Mutating a minibinder against Cmr5

The starting design was a 68-residue minibinder that laid its first and third helices against Cmr5, a CRISPR type III-B/RAMP module-associated protein from Thermoproteaceae. Every structure here is a computed model of the two proteins together, and every binding outcome is a prediction from such models, not a measurement.

Target sequence: MTSWLERALACVEQIEKVCDRDARSAFRARARQIPSDIYYVGTAYALAVLAARSSERDIFGYRDVKEGISAICSSKLSKEDRGYALYGLCLVDALRALGVKADTLGDALREAERLGDLIDAELAEYVDWLKKLAEAKFERGE

Starting binder sequence: RNRTLRTPEGRERLREWFRERADELMRDPNSGFTEEDLRTYEEFERNFDTLTFEDIRAYWRELFGLRN

Predicted starting complex, target first:
């Protein structure tokens, strides 16, 4: 079993390894933003925001988080779109670790609505670790 | 903030979610769902109406989430 810290490290360290400075900064910006969206509105809203600013394929299309991160950071996506895609991919990885169905955006949205504040509470530690690690390792963007 | 346990509808949605997940794992012979897990799930169902928010989170982690 993987702890929330270890799962967050796997995400952030891979981004550090294979993504450029701009993509790392864009991820950092999302890691500072999305926890508030989850807290104030909920996980379903956060997922919708992430998919709308990237794509369903990028966020839900990879089972191996490391493979997905590499693909996103070598893609043609803009800096900002990469940030949303990277964060979404890592958030979906956490959902799957909790036994949540996340094959499509629709599946994930329905699941998050059914779970309500329980899913927000379970994700809180993970997204806090993502924020701390991104702030510690990555620079603010321009 | 959506407090799922504050309404009968919210509690029923959570009970149904757990049932669906447990059923999927029981139907899959390769899921690793053991007799111990089944006993834990039956305990959850039996006691559900009295479980607190934190009790439900603990069962979630044990049955489906960050468990060994």
């Amino acid at each position: 079993m993987t702890s929330w810290l270890e799962r967050a490290l796997a995400c952030v360290e891979q981004i550090e390894k294979v993504c450029d400075r701009d993509a790392r900064s864009a991820f950092r910006a999302r890691a500072r933003q999305i926890p508030s969206d989850i807290y104030y509105v909920g996980t379903a809203y956060a997922l919708a925001v992430l998919a709308a600013r990237s794509s369903e394929r990028d966020i839900f299309g990879y089972r191996d988080v490391k493979e997905g991160i590499s693909a996103i950071c070598s893609s043609k996506l803009s800096k900002e779109d990469r940030g949303y895609a990277l964060y979404g991919l890592c958030l979906v990885d956490a959902l799957r670790a909790l036994g949540v169905k996340a094959d499509t955006l629709g599946d994930a949205l329905r699941e998050a609505e059914r779970l309500g504040d329980l899913i927000d509470a379970e994700l809180a530690e993970y997204v806090d670790w993502l924020k701390k690690l991104a702030e510690a390792k990555f620079e603010r963007g321009e | 903030r959506n407090r799922t346990l504050r309404t009968p509808e919210g509690r029923e949605r959570l009970r149904e979610w757990f049932r669906e997940r447990a059923d999927e794992l029981m139907r899959d012979p390769n899921s690793g769902f053991t007799e111990e897990d089944l006993r834990t799930y039956e305990e959850f169902e039996r006691n559900f109406d009295t479980l607190t928010f934190e009790d439900i989170r603990a069962y979630w982690r044990e049955l489906f989430g960050l468990r060994n």

Binder L14 and W17 in helix 1, with F53, I56 and W60 in helix 3, covered a hydrophobic target patch that included L98, V100, L115 and L118. Around it, binder E20 and E24 paired with target R114 and K101, while binder R57 and R61 paired with target E122. Each mutant of the binder was compared with the baseline, the best design up to that point.

The first mutation, W17Q, replaced a tryptophan that lay against target V100, E111, R114 and L115 and hydrogen-bonded to E111. It was expected to hurt badly. No reliable complex emerged, plausibly because glutamine cannot cover the same surface as a broad indole ring.

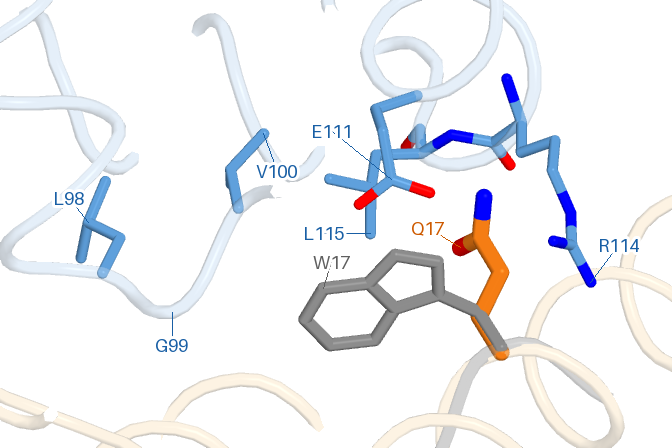
W17Q overlaid on the baseline pose near target V100, E111 and L115, with the old side chain gray, the new one orange and target residues blue. In every panel, a dashed line is a polar contact in that particular model; the text goes by what most predictions agree on, which may be fewer bonds.

E20Y and R61Y put tyrosines in place of residues that formed salt bridges with target R114 and E122, respectively. The pair was expected to hurt, and the binder's placement became uncertain. Losing two charge pairs is a likely cause, though their shares cannot be separated.

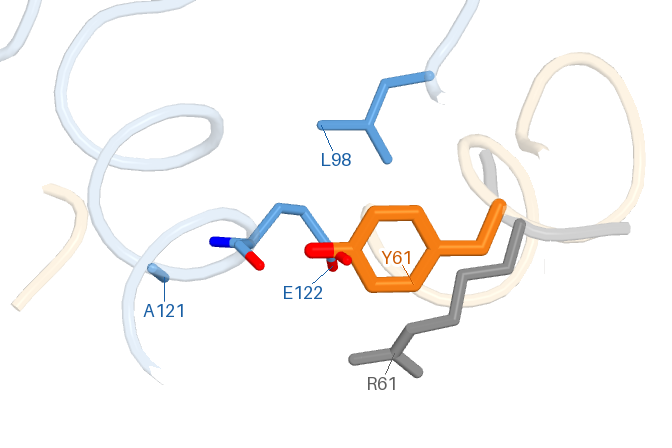
R61Y overlaid on the baseline pose near target L98, A121 and E122.

N2K, W17K and N68Y came together. Binder N2 had a backbone hydrogen bond to target D117, W17 covered the hydrophobic patch, and N68 grazed target M1. This mutant was expected to hurt greatly and could not be placed with confidence. A charged lysine on that patch is the natural suspect.

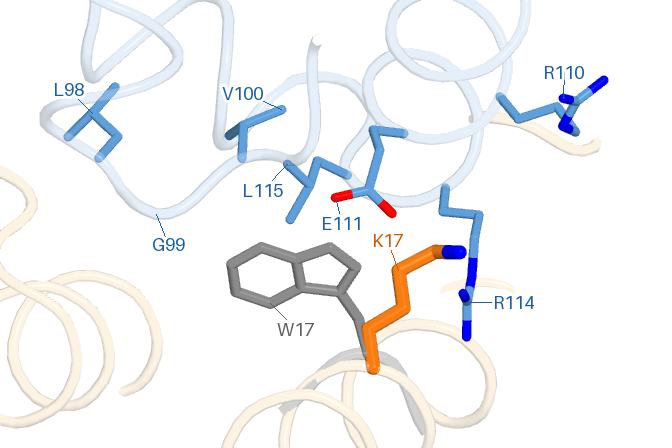
W17K overlaid on the baseline pose near target V100, E111, R114 and L115.

W17Y and R57L changed the same tryptophan and an arginine that touched target L118, hydrogen-bonded to the A121 backbone and paired with E122. Together they were expected to hurt. The tyrosine kept a hydrogen bond to target E111 but lost V100, and the leucine reached only target L118. Either loss could have mattered.

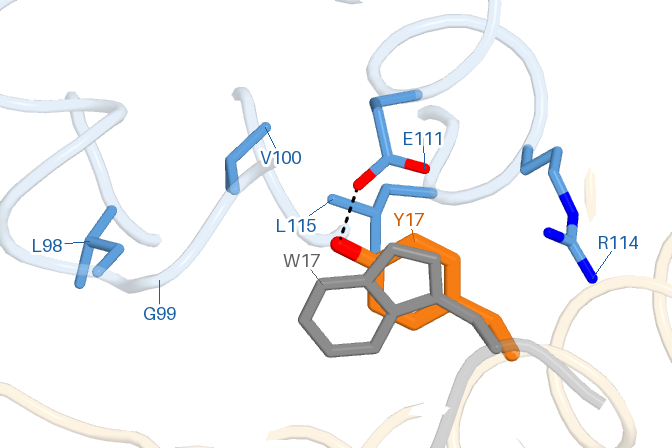
W17Y beside target V100, E111, R114 and L115.

E20R reversed the charge of the helix 1 residue paired with target R114. It was expected to make little difference, so the baseline stayed. The arginine bridged to target E111, perhaps offsetting the loss of the original pair, of binder W17's packing on target R114 and of binder E24's bridge to target K101.

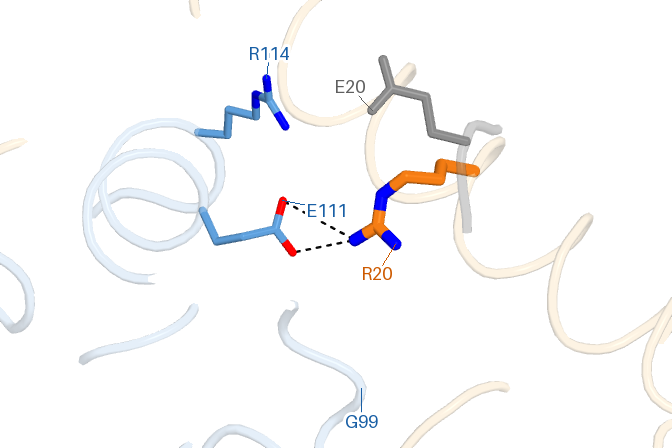
E20R beside target G99, E111 and R114.

The next mutant combined R1A, R57H and L66F. Binder R1 had brushed target Y39 and D117, R57 had held target L118, A121 and E122, and L66 in the tail had rested on target M1 and W4. The set was expected to hurt. Although the phenylalanine spread across the target's first four residues, the histidine touched only target E122, without a salt bridge. The added tail contacts apparently could not compensate.

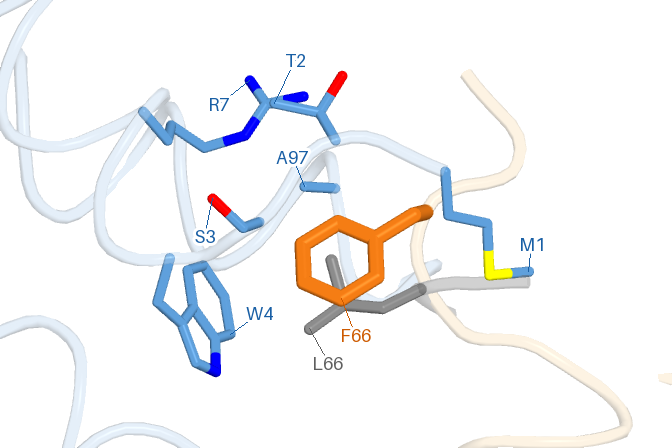
L66F beside target M1, T2, S3, W4 and A97.

N2Y, L14V and L38R altered the loop residue bonded to target D117, a leucine lying on target L115 and L118, and a helix 2 residue with no lasting target contact. These mutations were expected to help, and all three entered the baseline. The tyrosine only skimmed target D117, the valine kept target L118, and the arginine stayed off the interface. Binder R13 gained a hydrogen bond to the target R114 backbone, and binder W17 reached target G99. Helix 1 may have settled differently, but no single mutation can be credited.

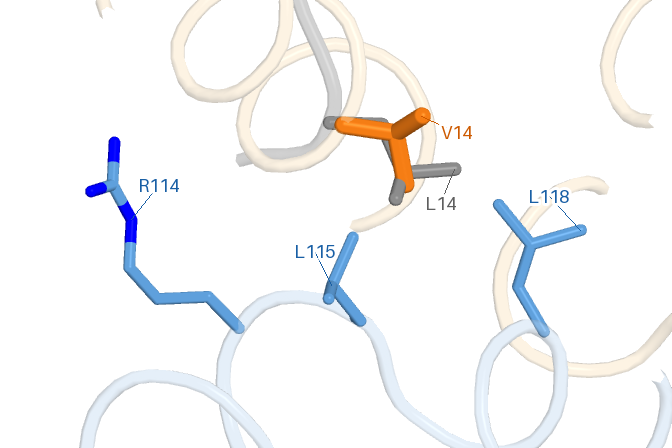
L14V beside target R114, L115 and L118.

E20Q neutralized the partner of target R114, while F64W enlarged a helix 3 ring resting on target L98 and G99. This combination was expected to hurt. The tryptophan found no new partners, and the glutamine made a hydrogen bond in place of the salt bridge, so charge attraction may have been given up for little return.

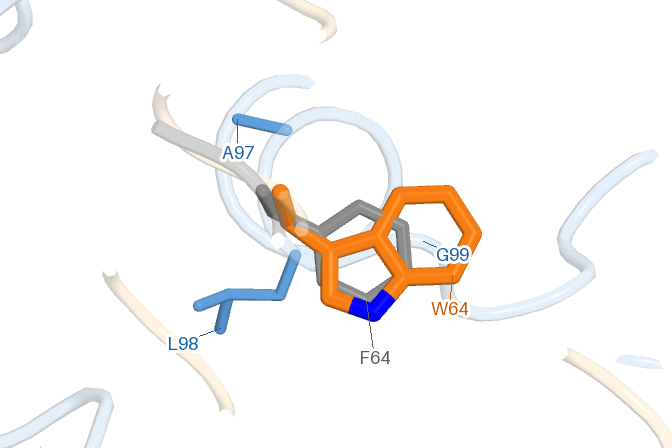
F64W beside target A97, L98 and G99.

W17F, W60E and F64M changed three aromatic residues. Binder W17 and F64 both met the target around G99, while W60 contacted target L98, L115, L118, I119 and E122 and hydrogen-bonded to the L98 backbone. The mutations were expected to hurt severely, and modelling gave no dependable arrangement. Burying a glutamate among hydrophobic residues, next to acidic target E122, was probably costly.

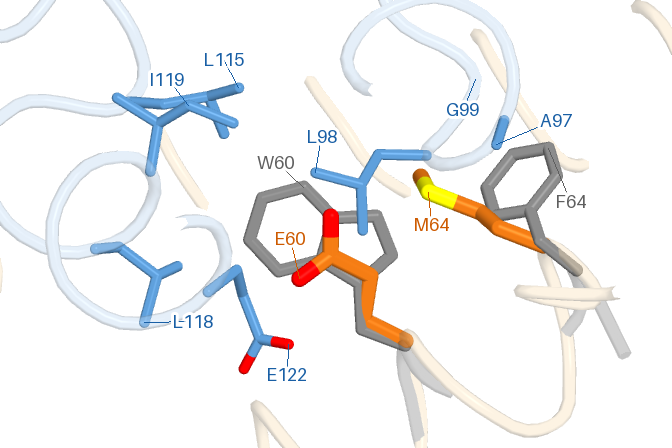
W60E and F64M overlaid on the baseline pose near target L98, L115, L118 and E122.

E12R changed a helix 1 residue without a stable target partner, and I56V shortened a helix 3 residue that just reached target L118. The two were expected to help and were carried forward. Binder R12 remained off the interface, but the smaller V56 now sat against target L118. Binder Y2, R13 and W17 also gained packing on target A121, R114 and E111, respectively. A closer overall fit may explain the gain, though either mutation could be responsible.

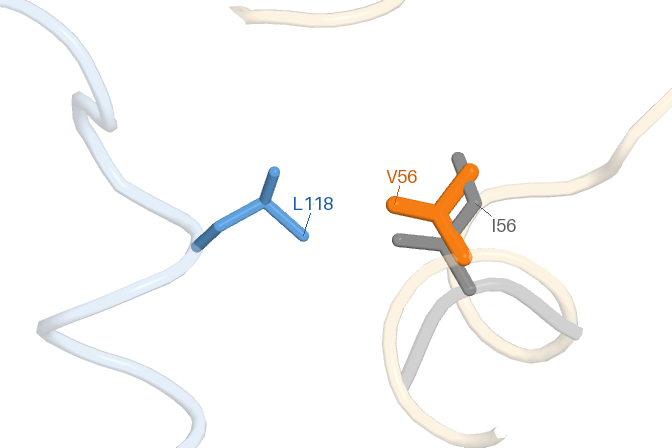
I56V beside target L118.

V14L restored the original leucine beside target L118, and R57I removed the arginine bonded to target A121 and E122. They were expected to hurt substantially. Both new residues touched target L118, and the isoleucine also met target E122, but it could form neither of the arginine's polar bonds. That loss is a likely cause, possibly compounded by the reversion.

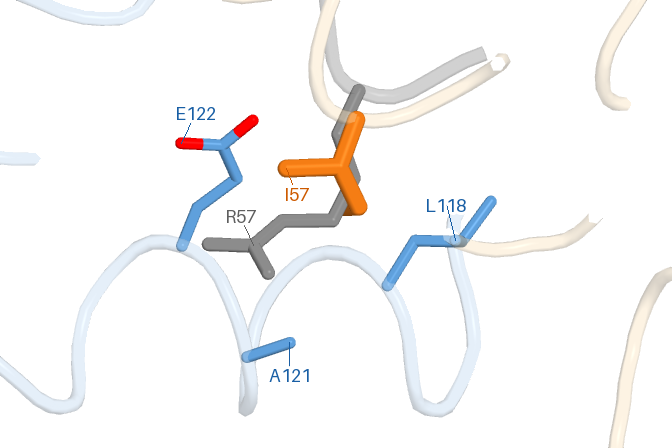
R57I beside target L118, A121 and E122.

W17F was then tried alone, replacing a ring that contacted target V100, E111 and L115. Even this conservative exchange was expected to hurt. Phenylalanine lay against target V100, R114 and L115 but had no hydrogen bond to E111, suggesting that the indole's NH group, its larger face or both were useful.

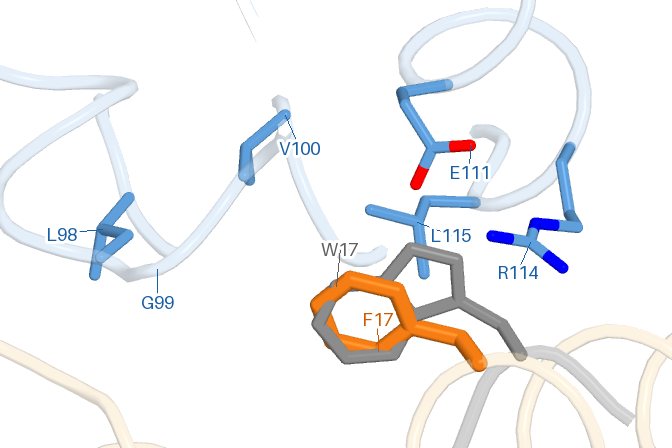
W17F beside target V100, E111, R114 and L115.

W17M offered those same target residues a flexible hydrophobic chain. It was expected to hurt a great deal. Methionine touched target E111, R114 and L115 but missed V100, and binder W60 lost its packing on target L98, L118 and I119. The ring at binder position 17 may therefore help seat the other tryptophan.

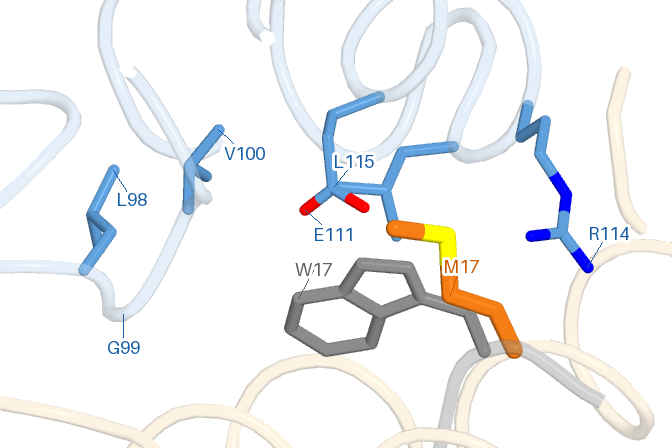
W17M beside target L98, V100, E111 and L115.

W17V shrank that tryptophan further, alongside L66Y and N68P in the tail, where the leucine had met target W4 and A97 and the asparagine had lightly touched target M1. The trio was expected to hurt. Valine reached only target R114 and L115, tyrosine traded target W4 for M1, and proline made no lasting contact. Binder W60 again lost much of its packing, consistent with a dependence on W17.

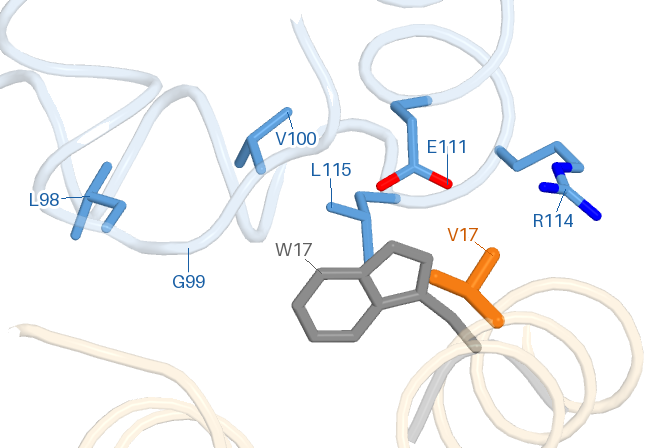
W17V beside target V100, R114 and L115.

R57E reversed the charge of the arginine that lay across target L118 and A121 and paired with E122. On its own, it was expected to hurt sharply. The glutamate sat close to target E122, and binder V56 lost its packing on target L118. Turning attraction into repulsion is the simplest explanation.

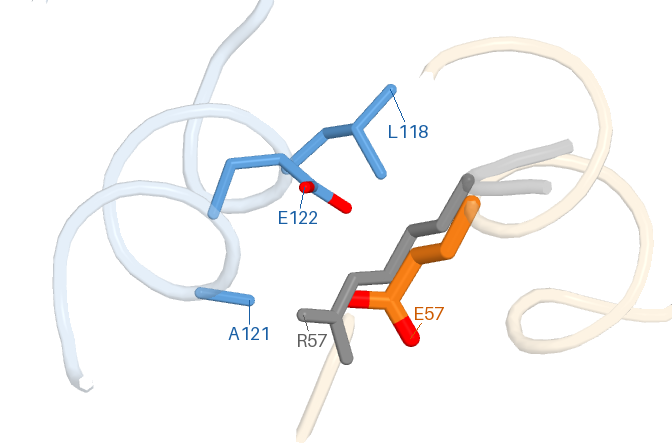
R57E beside target L118, A121 and E122.

R1W, Y2H and E20Q followed. In this baseline, binder R1 hydrogen-bonded to target Y39, Y2 rested on target D117 and A121, and E20 still paired with target R114. The three were expected to hurt considerably. Tryptophan found no stable partner, histidine only grazed target D117, and glutamine again made just a hydrogen bond. Several losses at the rim may have added up.

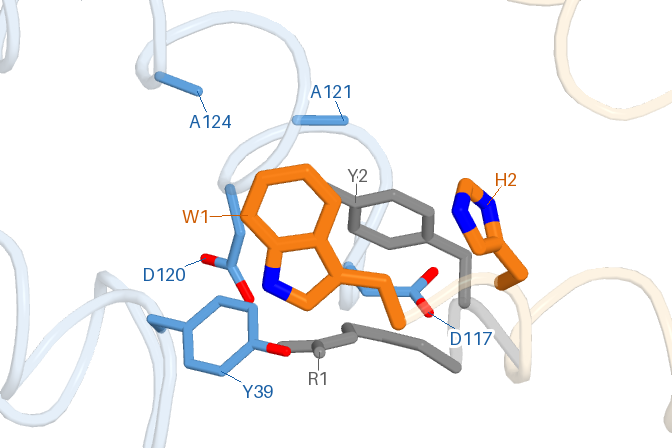
Y2H and R1W near target Y39, D117 and A121.

W17M returned with R57K, changing the residues bonded to target E111 and E122, respectively. Expected to hurt heavily, this pair yielded no trustworthy complex. Keeping a positive charge at binder position 57 did not rescue the methionine, although the lysine's own effect remains unknown.

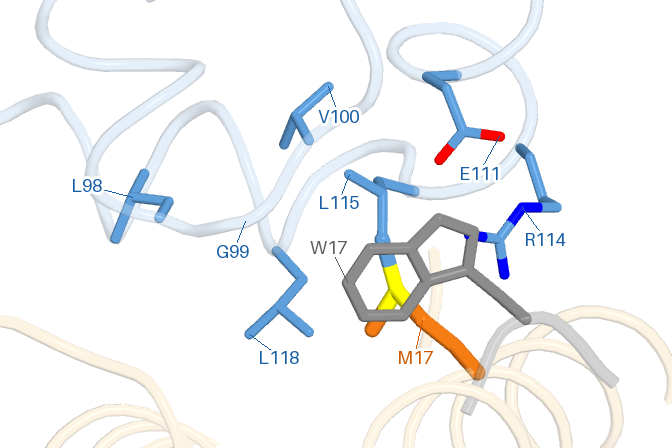
W17M near target V100, E111, L115 and L118.

D55E lengthened an acidic helix 3 residue that had no consistent contact with the target. It was expected to help and joined the baseline. The glutamate also stayed off the interface. Binder R21 gained a salt bridge to target E111, but it moved near the like charge of target K101 and lost a hydrogen bond to target G99. These mixed shifts do not clearly explain the gain.

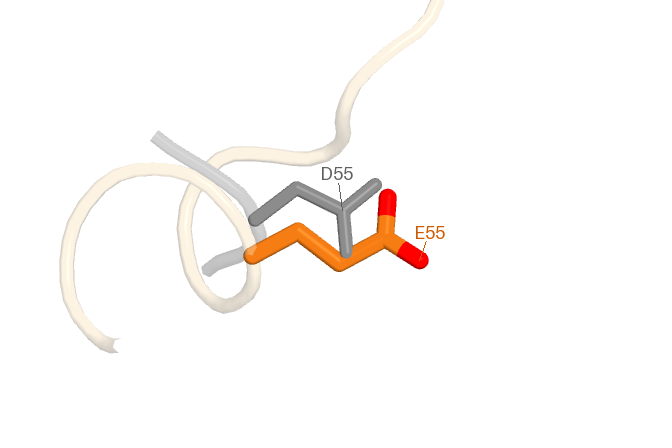
D55E, with no target residue close enough to be drawn.

T4F and W60E replaced a loop threonine hydrogen-bonded to target D117 and the tryptophan nestled among target L98, L115, L118 and I119. They were expected to hurt severely, leaving the binder without a convincing position. As in the other W60E mutant, a charge in the hydrophobic patch was a likely cause, though phenylalanine also lacks threonine's bonding hydroxyl.

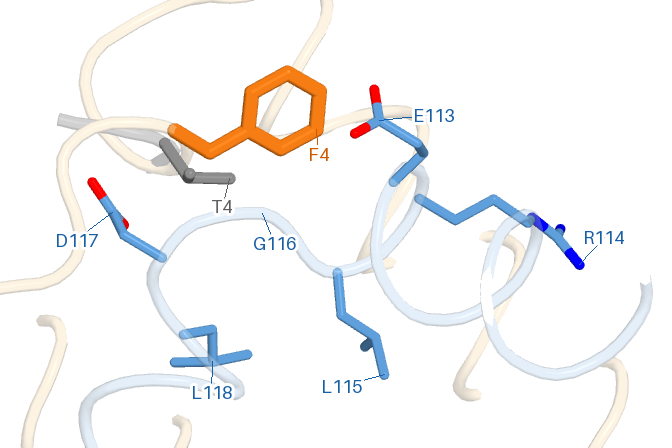
T4F overlaid on the baseline pose near target G116, D117 and L118.

The best design carried N2Y, E12R, L14V, L38R, D55E and I56V. Together these were expected to help greatly relative to the start, and the interface was modelled with confidence.

Final binder sequence: RYRTLRTPEGRRRVREWFRERADELMRDPNSGFTEEDRRTYEEFERNFDTLTFEEVRAYWRELFGLRN

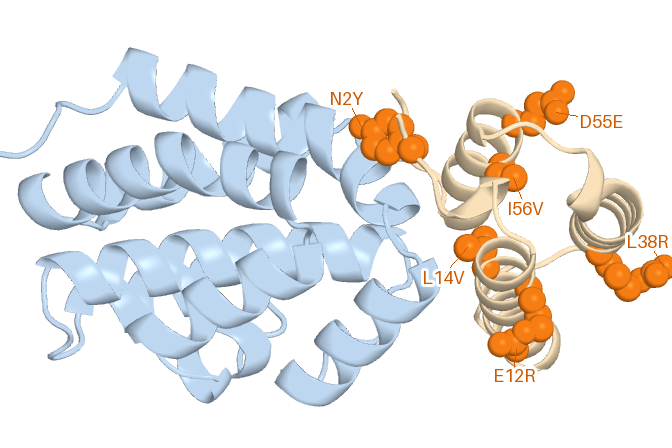
The whole final complex, with the target pale blue, the binder pale orange and side chains that differ from the start as orange spheres.

The predictions favor a binder that covers the target's hydrophobic patch with two tryptophans. Binder W17 packs against target V100 and L115 while bonding to E111, and every mutant that replaced it fared worse. Binder W60 spans target L98, L115, L118 and I119, though it was only ever changed to glutamate and never alone. Beside target L118, valines at binder positions 14 and 56 appear sufficient, each having arrived with other mutations.

Around the patch, the predictions favor arginine at binder position 57 to engage target A121 and E122, supported by binder R61, and a charged residue at position 20 that can pair with target R114 or E111. Binder R1, Y2 and T4 hold the rim near target Y39 and D117, while binder F64 and L66 add hydrophobic cover at target L98. The changes to avoid are shrinking the tryptophans, putting charge into the patch, facing target E122 with an acid and trading salt bridges for neutral contacts.